# Reading an antibody's grip on bacterial acyl carrier protein

Which surface does the binder cover? It sits on helices and loops of acyl carrier protein, the small bacterial protein that carries growing fatty acid chains. The covered face mixes greasy side chains with a rim of acidic ones.

The target sequence is MQVKIRTFITENMNSRYEEADFIDSDNFFELGYVNSLFAMKLVTFIESEFNIELDVEDIDINNFSSVDNIVELINKKKKDN

The binder is an antibody Fv, with a heavy chain (HC) and a light chain (LC), and it starts as VH: QVQLVQSGAEVKKPGSSVKVSCKASGGTDDYYYDSWVRQAPGQGLEWMGWINPNTGRTNYAQKFQGRVIITADESSNTAYMELNSLKSEDTAVYYCAKDIFYLTLSSGSFNLDYTTIWGQGTMVTVSS VL: DIVLTQTPLSLPVSLGDQASISCRSSQSLLDKKGNNWLHWYLQKPGQSPKLLIYKASNRESGVPDRFSGSGSGTDFTLKISRVEAEDLGVYFCSQAEFNTPWTFGAGTKLELK

Folding the sequences together gives this model.
Amino acid sequence: MQVKIRTFITENMNSRYEEADFIDSDNFFELGYVNSLFAMKLVTFIESEFNIELDVEDIDINNFSSVDNIVELINKKKKDN
Amino acid sequence: QVQLVQSGAEVKKPGSSVKVSCKASGGTDDYYYDSWVRQAPGQGLEWMGWINPNTGRTNYAQKFQGRVIITADESSNTAYMELNSLKSEDTAVYYCAKDIFYLTLSSGSFNLDYTTIWGQGTMVTVSS
Amino acid sequence: DIVLTQTPLSLPVSLGDQASISCRSSQSLLDKKGNNWLHWYLQKPGQSPKLLIYKASNRESGVPDRFSGSGSGTDFTLKISRVEAEDLGVYFCSQAEFNTPWTFGAGTKLELK
Repeated sequence: MQVKIRTFITENMNSRYEEADFIDSDNFFELGYVNSLFAMKLVTFIESEFNIELDVEDIDINNFSSVDNIVELINKKKKDN
Repeated sequence: QVQLVQSGAEVKKPGSSVKVSCKASGGTDDYYYDSWVRQAPGQGLEWMGWINPNTGRTNYAQKFQGRVIITADESSNTAYMELNSLKSEDTAVYYCAKDIFYLTLSSGSFNLDYTTIWGQGTMVTVSS
Repeated sequence: DIVLTQTPLSLPVSLGDQASISCRSSQSLLDKKGNNWLHWYLQKPGQSPKLLIYKASNRESGVPDRFSGSGSGTDFTLKISRVEAEDLGVYFCSQAEFNTPWTFGAGTKLELK
């Protein structure tokens, strides 16, 4: 799960940070590695890759800001599916 | 700007099926559902269901569950609605619509905006 | 299921009048972030619906500022400050949010006296 999420973030990072590194607890929005267009791509990726449905309450920066937070969200939603 | 163009009007017999197409004039990176809404003559709007083209999941209104099939072909930017076992009360204009959500980052939080884009409608007449 | 009740069902006006249309929801449409997932449409004869107001109070691009939406939770209002001929038609409120079914009100016909 983490590898897929890290790969997706890396593939969609701003090109000026293409070689930048981050850890699973880093807030990649605060680091400026990604932009606002990435936010919607991330929602799409999570639903498609992990076969879950997000609701409006799930669409929160605190759920999406790091690999660790995304993993926690996915695990929560998989129990609800 | 994306435009939705639907297939032409159809005349059907009771018990048959209809499949209406809805072609988009371009893709979008915005998140969306392909929704279908019908309107019987002189009546209000009735939501039939949608497909999430990213997951392939469908959500159908209870009234149409078991009779409606909504599909999407991302390679052709075309959504389809098939309604089976037609009855005279299925005579209506059938609309496709894209239910579009925009996500933006503002002051460290997500702002979720919304719009819809509608097709021109397809008249389906069911008569003996 | 969410039920949307519009009042009035018919609203006769003169051009230049202020018009007000109510939509009441059987359930709160307010999310935890303060968004109200209630939308307003205008349908003119022979046309598909056109979005006017999204999330209770936000005007869609190209919609004149004489249209305004207000309300929260279960009670919502669409106002037209000065009705013009192009504003005539049927107004629908609608509930729609991320990953949920849509709901429509029965409509309010705005027509000349």

Binder residues carry an HC or LC tag, and untagged residues belong to the target. Numbering runs straight along each chain, without an antibody scheme. Nothing here was tested at the bench: the structures and the effects on binding all come from a model. Each trial alters the parent sequence, the best design so far.

## The greasy patch under CDR-H3, and its neighbors

Is binding gained or reduced with HC Phe101→Ile and HC Phe110→Leu?

In the parent sequence, HC Phe101 only grazes Met40, while HC Phe110 covers Phe29, Ala39, Ile59, Asp60, Ile61 and Phe64. Binding is predicted to be reduced, so the parent sequence stays. HC Ile101 still grazes Met40, but HC Leu110 keeps only Asp60 and Ile61. Losing two aromatic rings at once may leave the patch less covered; the pair can't show which loss matters more.

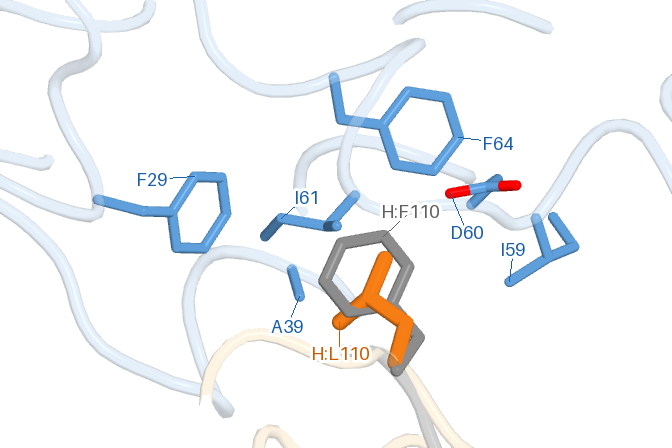
HC Phe110→Leu near Phe29, Ala39, Ile59, Asp60, Ile61 and Phe64, with the old side chain gray, the new one orange and target residues blue. Throughout, dashed lines are the polar contacts of just the one model drawn; some don't hold up in repeat predictions, and the text doesn't count them.

What is the verdict on HC Arg57→Leu with HC Phe110→Val?

HC Arg57 lies against Glu53, and HC Phe110 covers the same greasy patch as before. The prediction is strongly detrimental, and the parent sequence stays. The model can't place this variant reliably, so there are no new contacts to read. A likely reason is that one substitution removes a positive charge facing an acid while the other removes bulk.

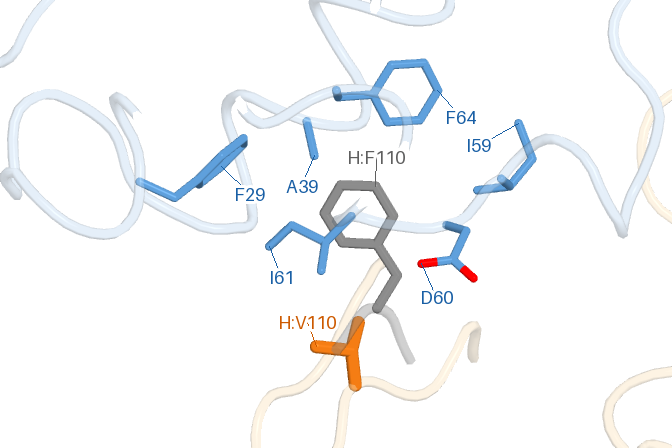
HC Phe110→Val beside Phe29, Ala39, Ile59, Asp60, Ile61 and Phe64.

Good or bad for binding: HC Tyr31→Ser with HC Phe101→Val?

HC Tyr31 touches Met40, Thr44 and Glu47, and hydrogen-bonds to Glu47. HC Phe101 grazes Met40. The prediction is bad, by a wide margin, and the parent sequence stays. Again the modelled pose is too uncertain to give contacts. Serine is probably too small to replace tyrosine's broad ring, though the second substitution may share the blame.

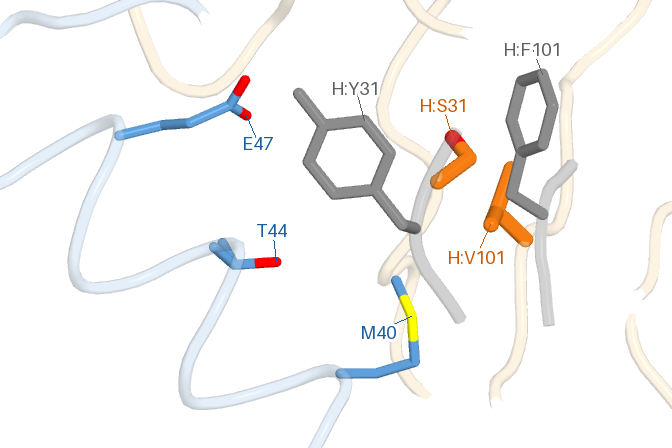
HC Tyr31→Ser and HC Phe101→Val near Met40, Thr44 and Glu47.

## The acidic rim and the CDR-H2 edge

Is binding gained or reduced with HC Asp29→Glu and LC Asn99→Lys?

HC Asp29 brushes Lys41. LC Asn99 hydrogen-bonds to Glu47 and to the backbone of Leu54. The model expects reduced binding, and the parent sequence stays. It gives no reliable pose for the variant. Aspartate to glutamate keeps the charge, so losing asparagine's hydrogen bonds is the likelier cause, but that is only an inference.

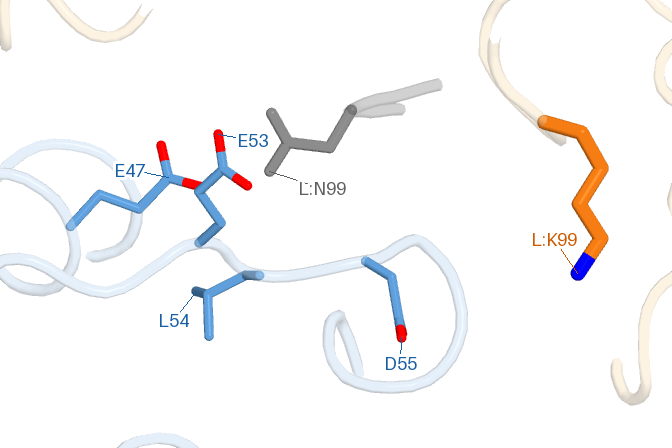
LC Asn99→Lys, laid onto the earlier design's pose, near Glu47, Glu53, Leu54 and Asp55.

What is the verdict on HC Asn54→Tyr with HC Leu103→Phe?

HC Asn54 touches Thr44 and makes a backbone hydrogen bond to Ser48. HC Leu103 covers Ala39, Met40 and Ile59. The predicted effect is neutral, and the parent sequence stays. HC Tyr54 keeps Thr44 but loses the bond to Ser48, while HC Phe103 adds Ile61. Nearby, HC Phe110 gives up Ala39 and Ile59 for Ser36, and HC Leu105 loses Phe29. The added ring's contacts may simply be offset by these losses.

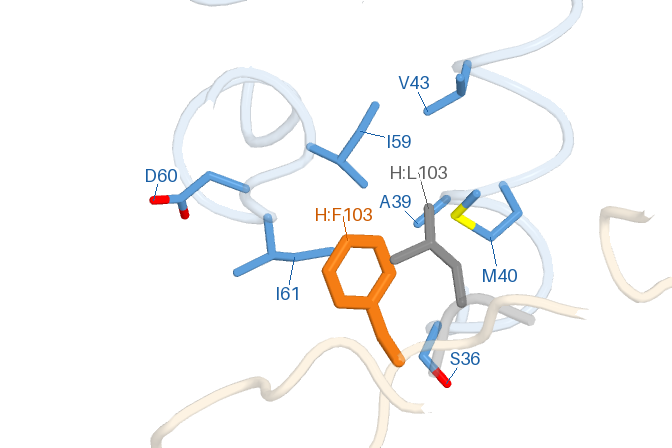
HC Leu103→Phe among Ser36, Ala39, Met40, Val43, Ile59, Asp60 and Ile61.

## CDR-H3, CDR-L3 and the charged contacts beside them

Good or bad for binding: HC Phe110→Leu with LC Glu97→Ile?

HC Phe110 spans the greasy patch, and LC Glu97 rests on Val56. The prediction is good, and this pair becomes the parent sequence. HC Leu110 now touches Ala39, Ile61 and Phe64, LC Ile97 stays on Val56, and HC Leu105 loses Phe29. A greasy side chain should suit Val56 better than a charged one, but no trial separates the two substitutions.

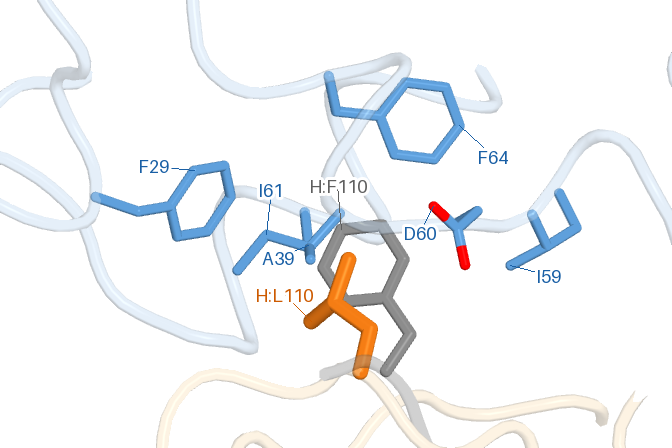
HC Phe110→Leu near Phe29, Ala39, Ile59, Asp60, Ile61 and Phe64.

Is binding gained or reduced with HC Tyr31→Arg and HC Leu110→Ile?

HC Tyr31 now touches Met40, Val43 and Glu47, keeping its hydrogen bond to Glu47. HC Leu110 touches Ala39, Ile61 and Phe64. Binding is predicted to be reduced, and the parent sequence stays. HC Arg31 gains a salt bridge with Glu47 but loses Val43. HC Ile110 keeps only Ile61, and HC Leu105 picks up Ser36. The new charge pair apparently doesn't repay the lost greasy contact.

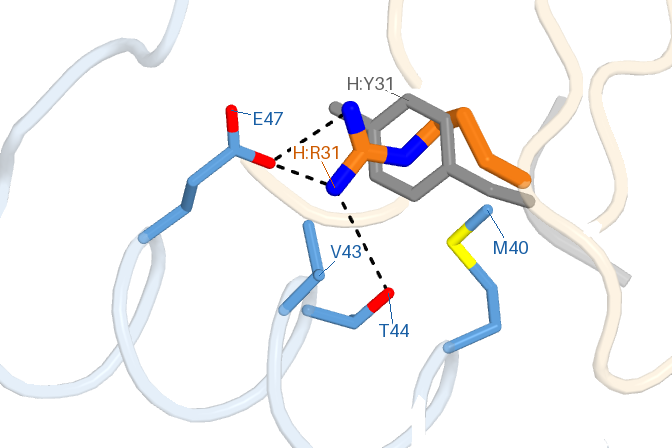
HC Tyr31→Arg near Met40, Val43, Thr44 and Glu47.

What is the verdict on HC Tyr31→Arg with LC Lys33→Arg?

HC Tyr31 has the contacts just described. LC Lys33 hydrogen-bonds to the backbone of Ile59, and packs against and forms a salt bridge with Asp60. The prediction is detrimental, and the parent sequence stays. LC Arg33 keeps the hydrogen bond and salt bridge, but HC Arg31 has no lasting contact and HC Leu110 loses Ala39. The loss of the tyrosine is therefore the likelier cause.

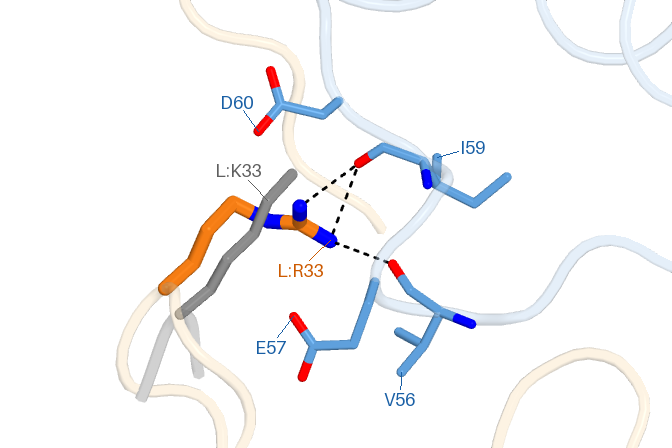
LC Lys33→Arg near Val56, Glu57, Ile59 and Asp60.

## Behind the contact line, and CDR-H2 again

Good or bad for binding: HC Phe101→Tyr with LC Trp102→Ile?

HC Phe101 grazes Met40, and LC Trp102 has no lasting target contact. The prediction is good, and the pair joins the parent sequence. HC Tyr101 still grazes Met40 and LC Ile102 touches nothing, while LC Asn99 loses its hydrogen bond to Glu47. These contacts don't explain the gain.

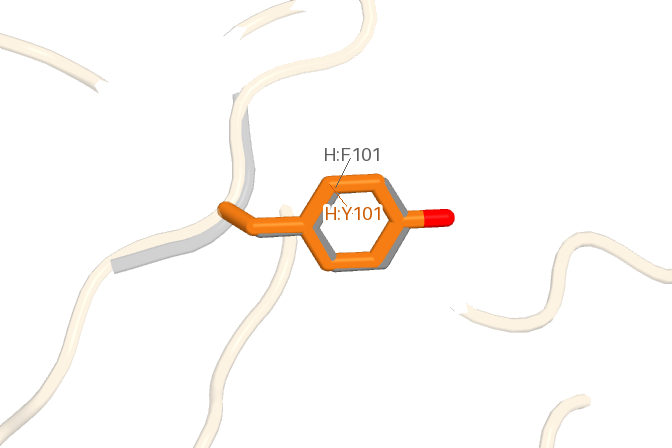
HC Phe101→Tyr, with no target residue close enough to be drawn.

Is binding gained or reduced with HC Trp50→Arg and HC Thr55→Ser?

HC Trp50 has no lasting target contact, and HC Thr55 packs against Glu47. The model expects reduced binding, and the parent sequence stays. HC Arg50 also makes no contact, HC Ser55 loses Glu47, and HC Arg57 loses its salt bridge with Glu53. Swapping a large aromatic ring for a charged chain may disturb CDR-H2, though the serine could contribute.

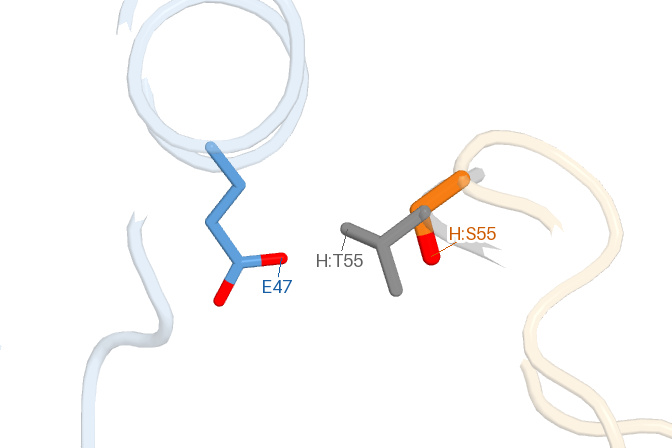
HC Thr55→Ser near Glu47.

## CDR-L1 opposite the acids, with CDR-H3 across from it

What is the verdict on HC Gly108→Trp with LC Lys32→Tyr?

HC Gly108 brushes Ile61. LC Lys32 packs against Glu57 and makes a backbone hydrogen bond to it. The prediction is detrimental, and the parent sequence stays. HC Trp108 reaches Phe29, Glu30 and Ile61. LC Tyr32 still packs on Glu57 and hydrogen-bonds to Asp60, but the backbone bond goes, LC Ile97 loses Val56, and LC Asp31 no longer sits near like-charged Glu57. Losing lysine's positive charge beside an acid may outweigh the added contact.

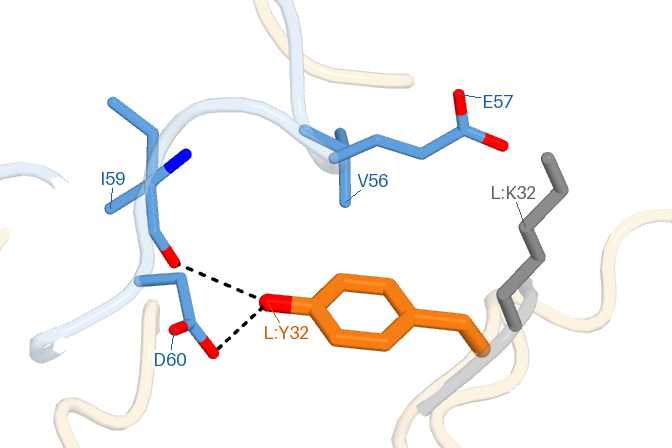
LC Lys32→Tyr near Val56, Glu57, Ile59 and Asp60.

Good or bad for binding: LC Leu30→Gln with LC Ala96→Phe?

Neither original residue has a lasting target contact. The prediction is good, and both substitutions enter the parent sequence. The new residues don't touch the target either. Instead, LC Asn99 regains its hydrogen bond to Glu47, and LC Asp31 is no longer close to like-charged Glu57. Any benefit is presumably indirect, and its source within the pair is unknown.

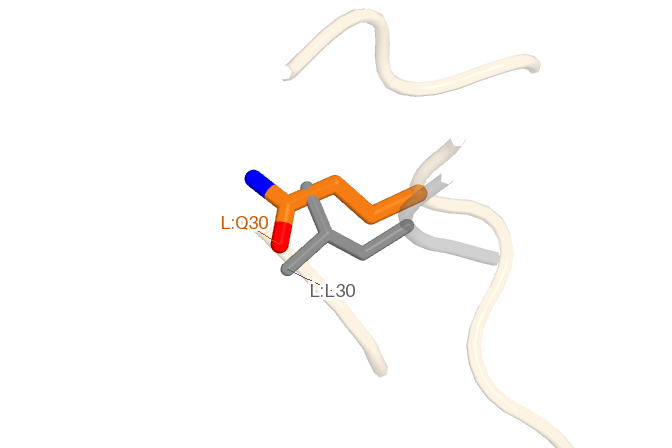
LC Leu30→Gln, with no target residue close enough to be drawn.

Is binding gained or reduced with HC Arg57→Leu and HC Leu110→Trp?

HC Arg57 packs against Glu53 and forms a salt bridge with it. HC Leu110 touches Ala39, Ile61 and Phe64. Binding is predicted to be reduced, and the parent sequence stays. HC Trp110 covers Phe29, Ala39, Ile59, Asp60, Ile61 and Phe64, yet HC Leu57 has no salt bridge and HC Leu103 loses Ile59. The missing charge pair is a plausible cause.

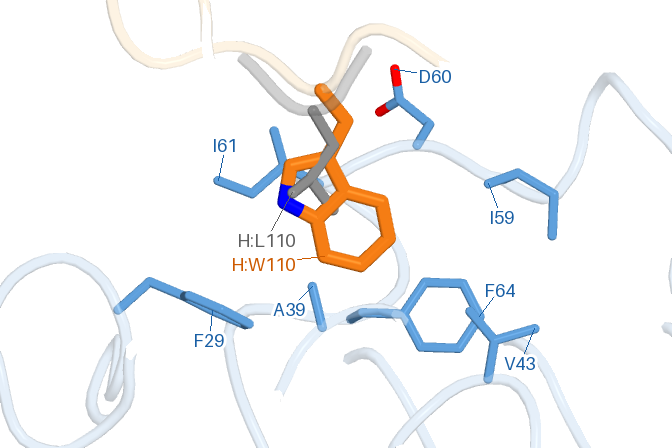
HC Leu110→Trp among Phe29, Ala39, Val43, Ile59, Asp60, Ile61 and Phe64.

What is the verdict on HC Thr116→Asp with LC Lys32→Ser?

HC Thr116 has no lasting target contact, and LC Lys32 holds Glu57 as before. The prediction is detrimental, and the parent sequence stays. HC Asp116 touches nothing, while LC Ser32 keeps the backbone hydrogen bond and adds another to Glu57. The lost positive charge may matter more than the extra bond.

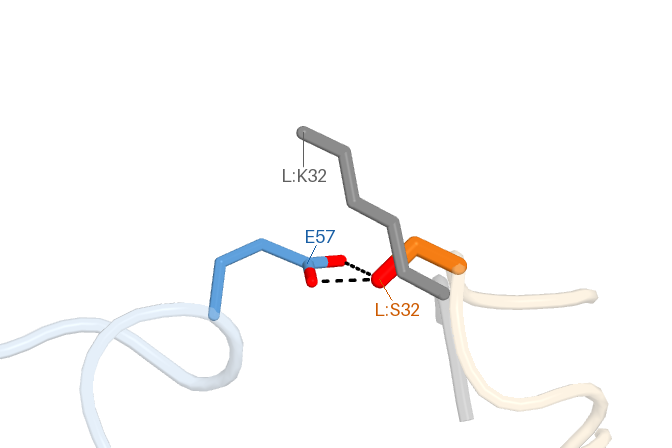
LC Lys32→Ser near Glu57.

## Supporting positions and the loop tips

Good or bad for binding: HC Tyr101→Phe with LC Phe96→Val?

HC Tyr101 grazes Met40, and LC Phe96 has no lasting target contact. The prediction is bad, and the parent sequence stays. The contacts are unchanged, so they offer no explanation.

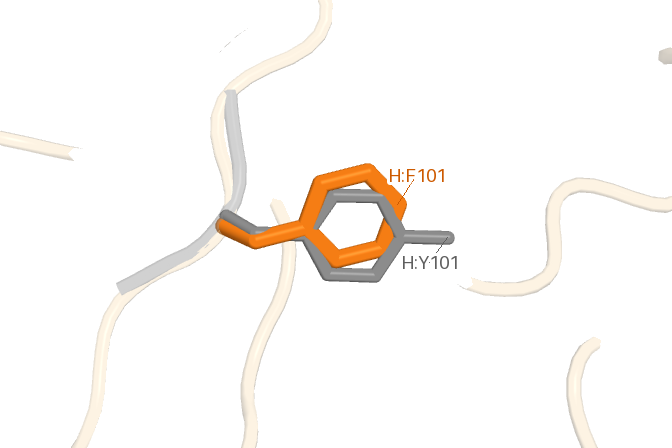
HC Tyr101→Phe, with no target residue close enough to be drawn.

Is binding gained or reduced with HC Asn54→Gly and LC Ile97→Gln?

HC Asn54 packs on Thr44, and LC Ile97 on Val56. The model expects reduced binding, and the parent sequence stays. HC Gly54 only grazes Thr44 and Ser48, LC Gln97 only grazes Val56, and HC Thr55 loses Glu47, although LC Phe98 gains Met40 and Val43. Polar glutamine probably suits greasy Val56 less well.

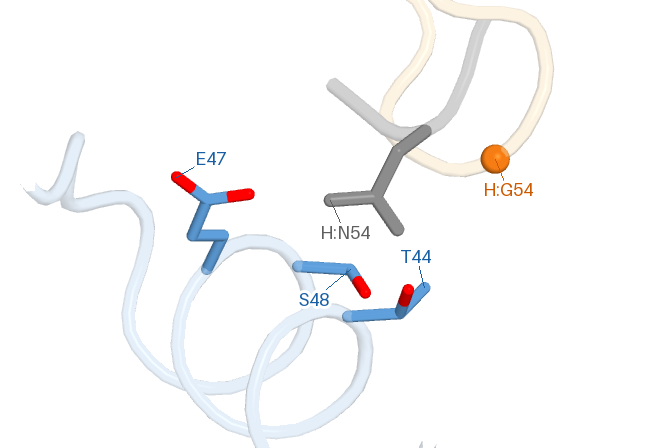
HC Asn54→Gly near Thr44, Glu47 and Ser48.

What is the verdict on HC Asp29→Phe with LC Lys32→Ser?

HC Asp29 has no lasting contact here, and LC Lys32 again holds Glu57. The prediction is detrimental, and the parent sequence stays. HC Phe29 touches nothing, LC Ser32 merely grazes Glu57, and LC Asn99 loses its bond to Glu47. HC Asp30 gains Met40, Lys41 and a backbone hydrogen bond to Thr44. Weaker hold on Glu57, without lysine's charge, is the likely reason.

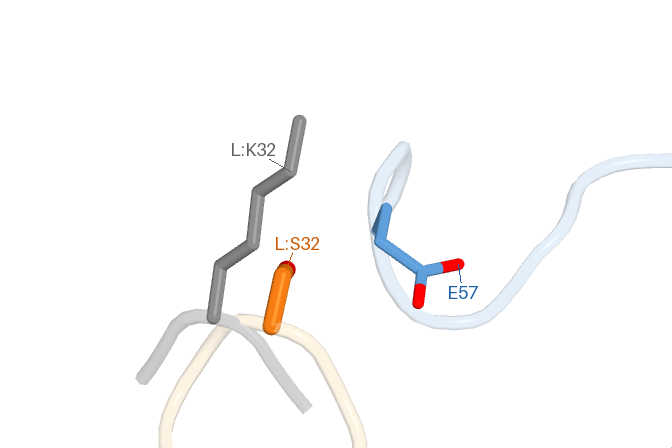
LC Lys32→Ser near Glu57.

## The whole interface

Which design ends up best? It is the parent sequence carrying HC Phe101→Tyr, HC Phe110→Leu, LC Leu30→Gln, LC Ala96→Phe, LC Glu97→Ile and LC Trp102→Ile. It is predicted to bind far better than the start, with a confidently modelled interface.

The final sequence is VH: QVQLVQSGAEVKKPGSSVKVSCKASGGTDDYYYDSWVRQAPGQGLEWMGWINPNTGRTNYAQKFQGRVIITADESSNTAYMELNSLKSEDTAVYYCAKDIYYLTLSSGSLNLDYTTIWGQGTMVTVSS VL: DIVLTQTPLSLPVSLGDQASISCRSSQSLQDKKGNNWLHWYLQKPGQSPKLLIYKASNRESGVPDRFSGSGSGTDFTLKISRVEAEDLGVYFCSQFIFNTPITFGAGTKLELK

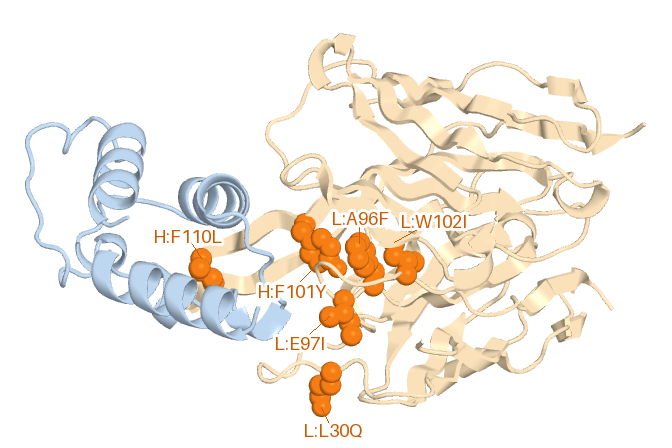
The whole final complex, with the target pale blue, the binder pale orange, and side chains that differ from the start as orange spheres.

What does this target want from a binder? The predictions favor greasy contact in the middle and positive charge facing the acids. Every trial pairs two substitutions, so each lesson keeps some doubt.

HC Tyr31 offers a ring to Met40 and Val43 and a hydrogen bond to Glu47; serine and arginine there appear only in losing pairs. At HC 110 the patch accepts leucine, while valine, isoleucine and tryptophan all sit in losing pairs, as leucine itself once does. At HC 103, leucine and phenylalanine look interchangeable.

Positive charge seems to belong at HC Arg57, facing Glu53, and at LC Lys32, facing Glu57. LC Lys33 pairs with Asp60, and arginine can keep that bridge. LC 97 favors a greasy side chain against Val56, and LC Asn99 is best left able to hydrogen-bond.

What should be avoided? The predictions warn against trading HC Tyr31 for charge alone, stripping positive charge from the acidic rim, and assuming that more contact means better binding. Residues that never touch the target also deserve care, because some pairs of them shift the prediction without a visible cause.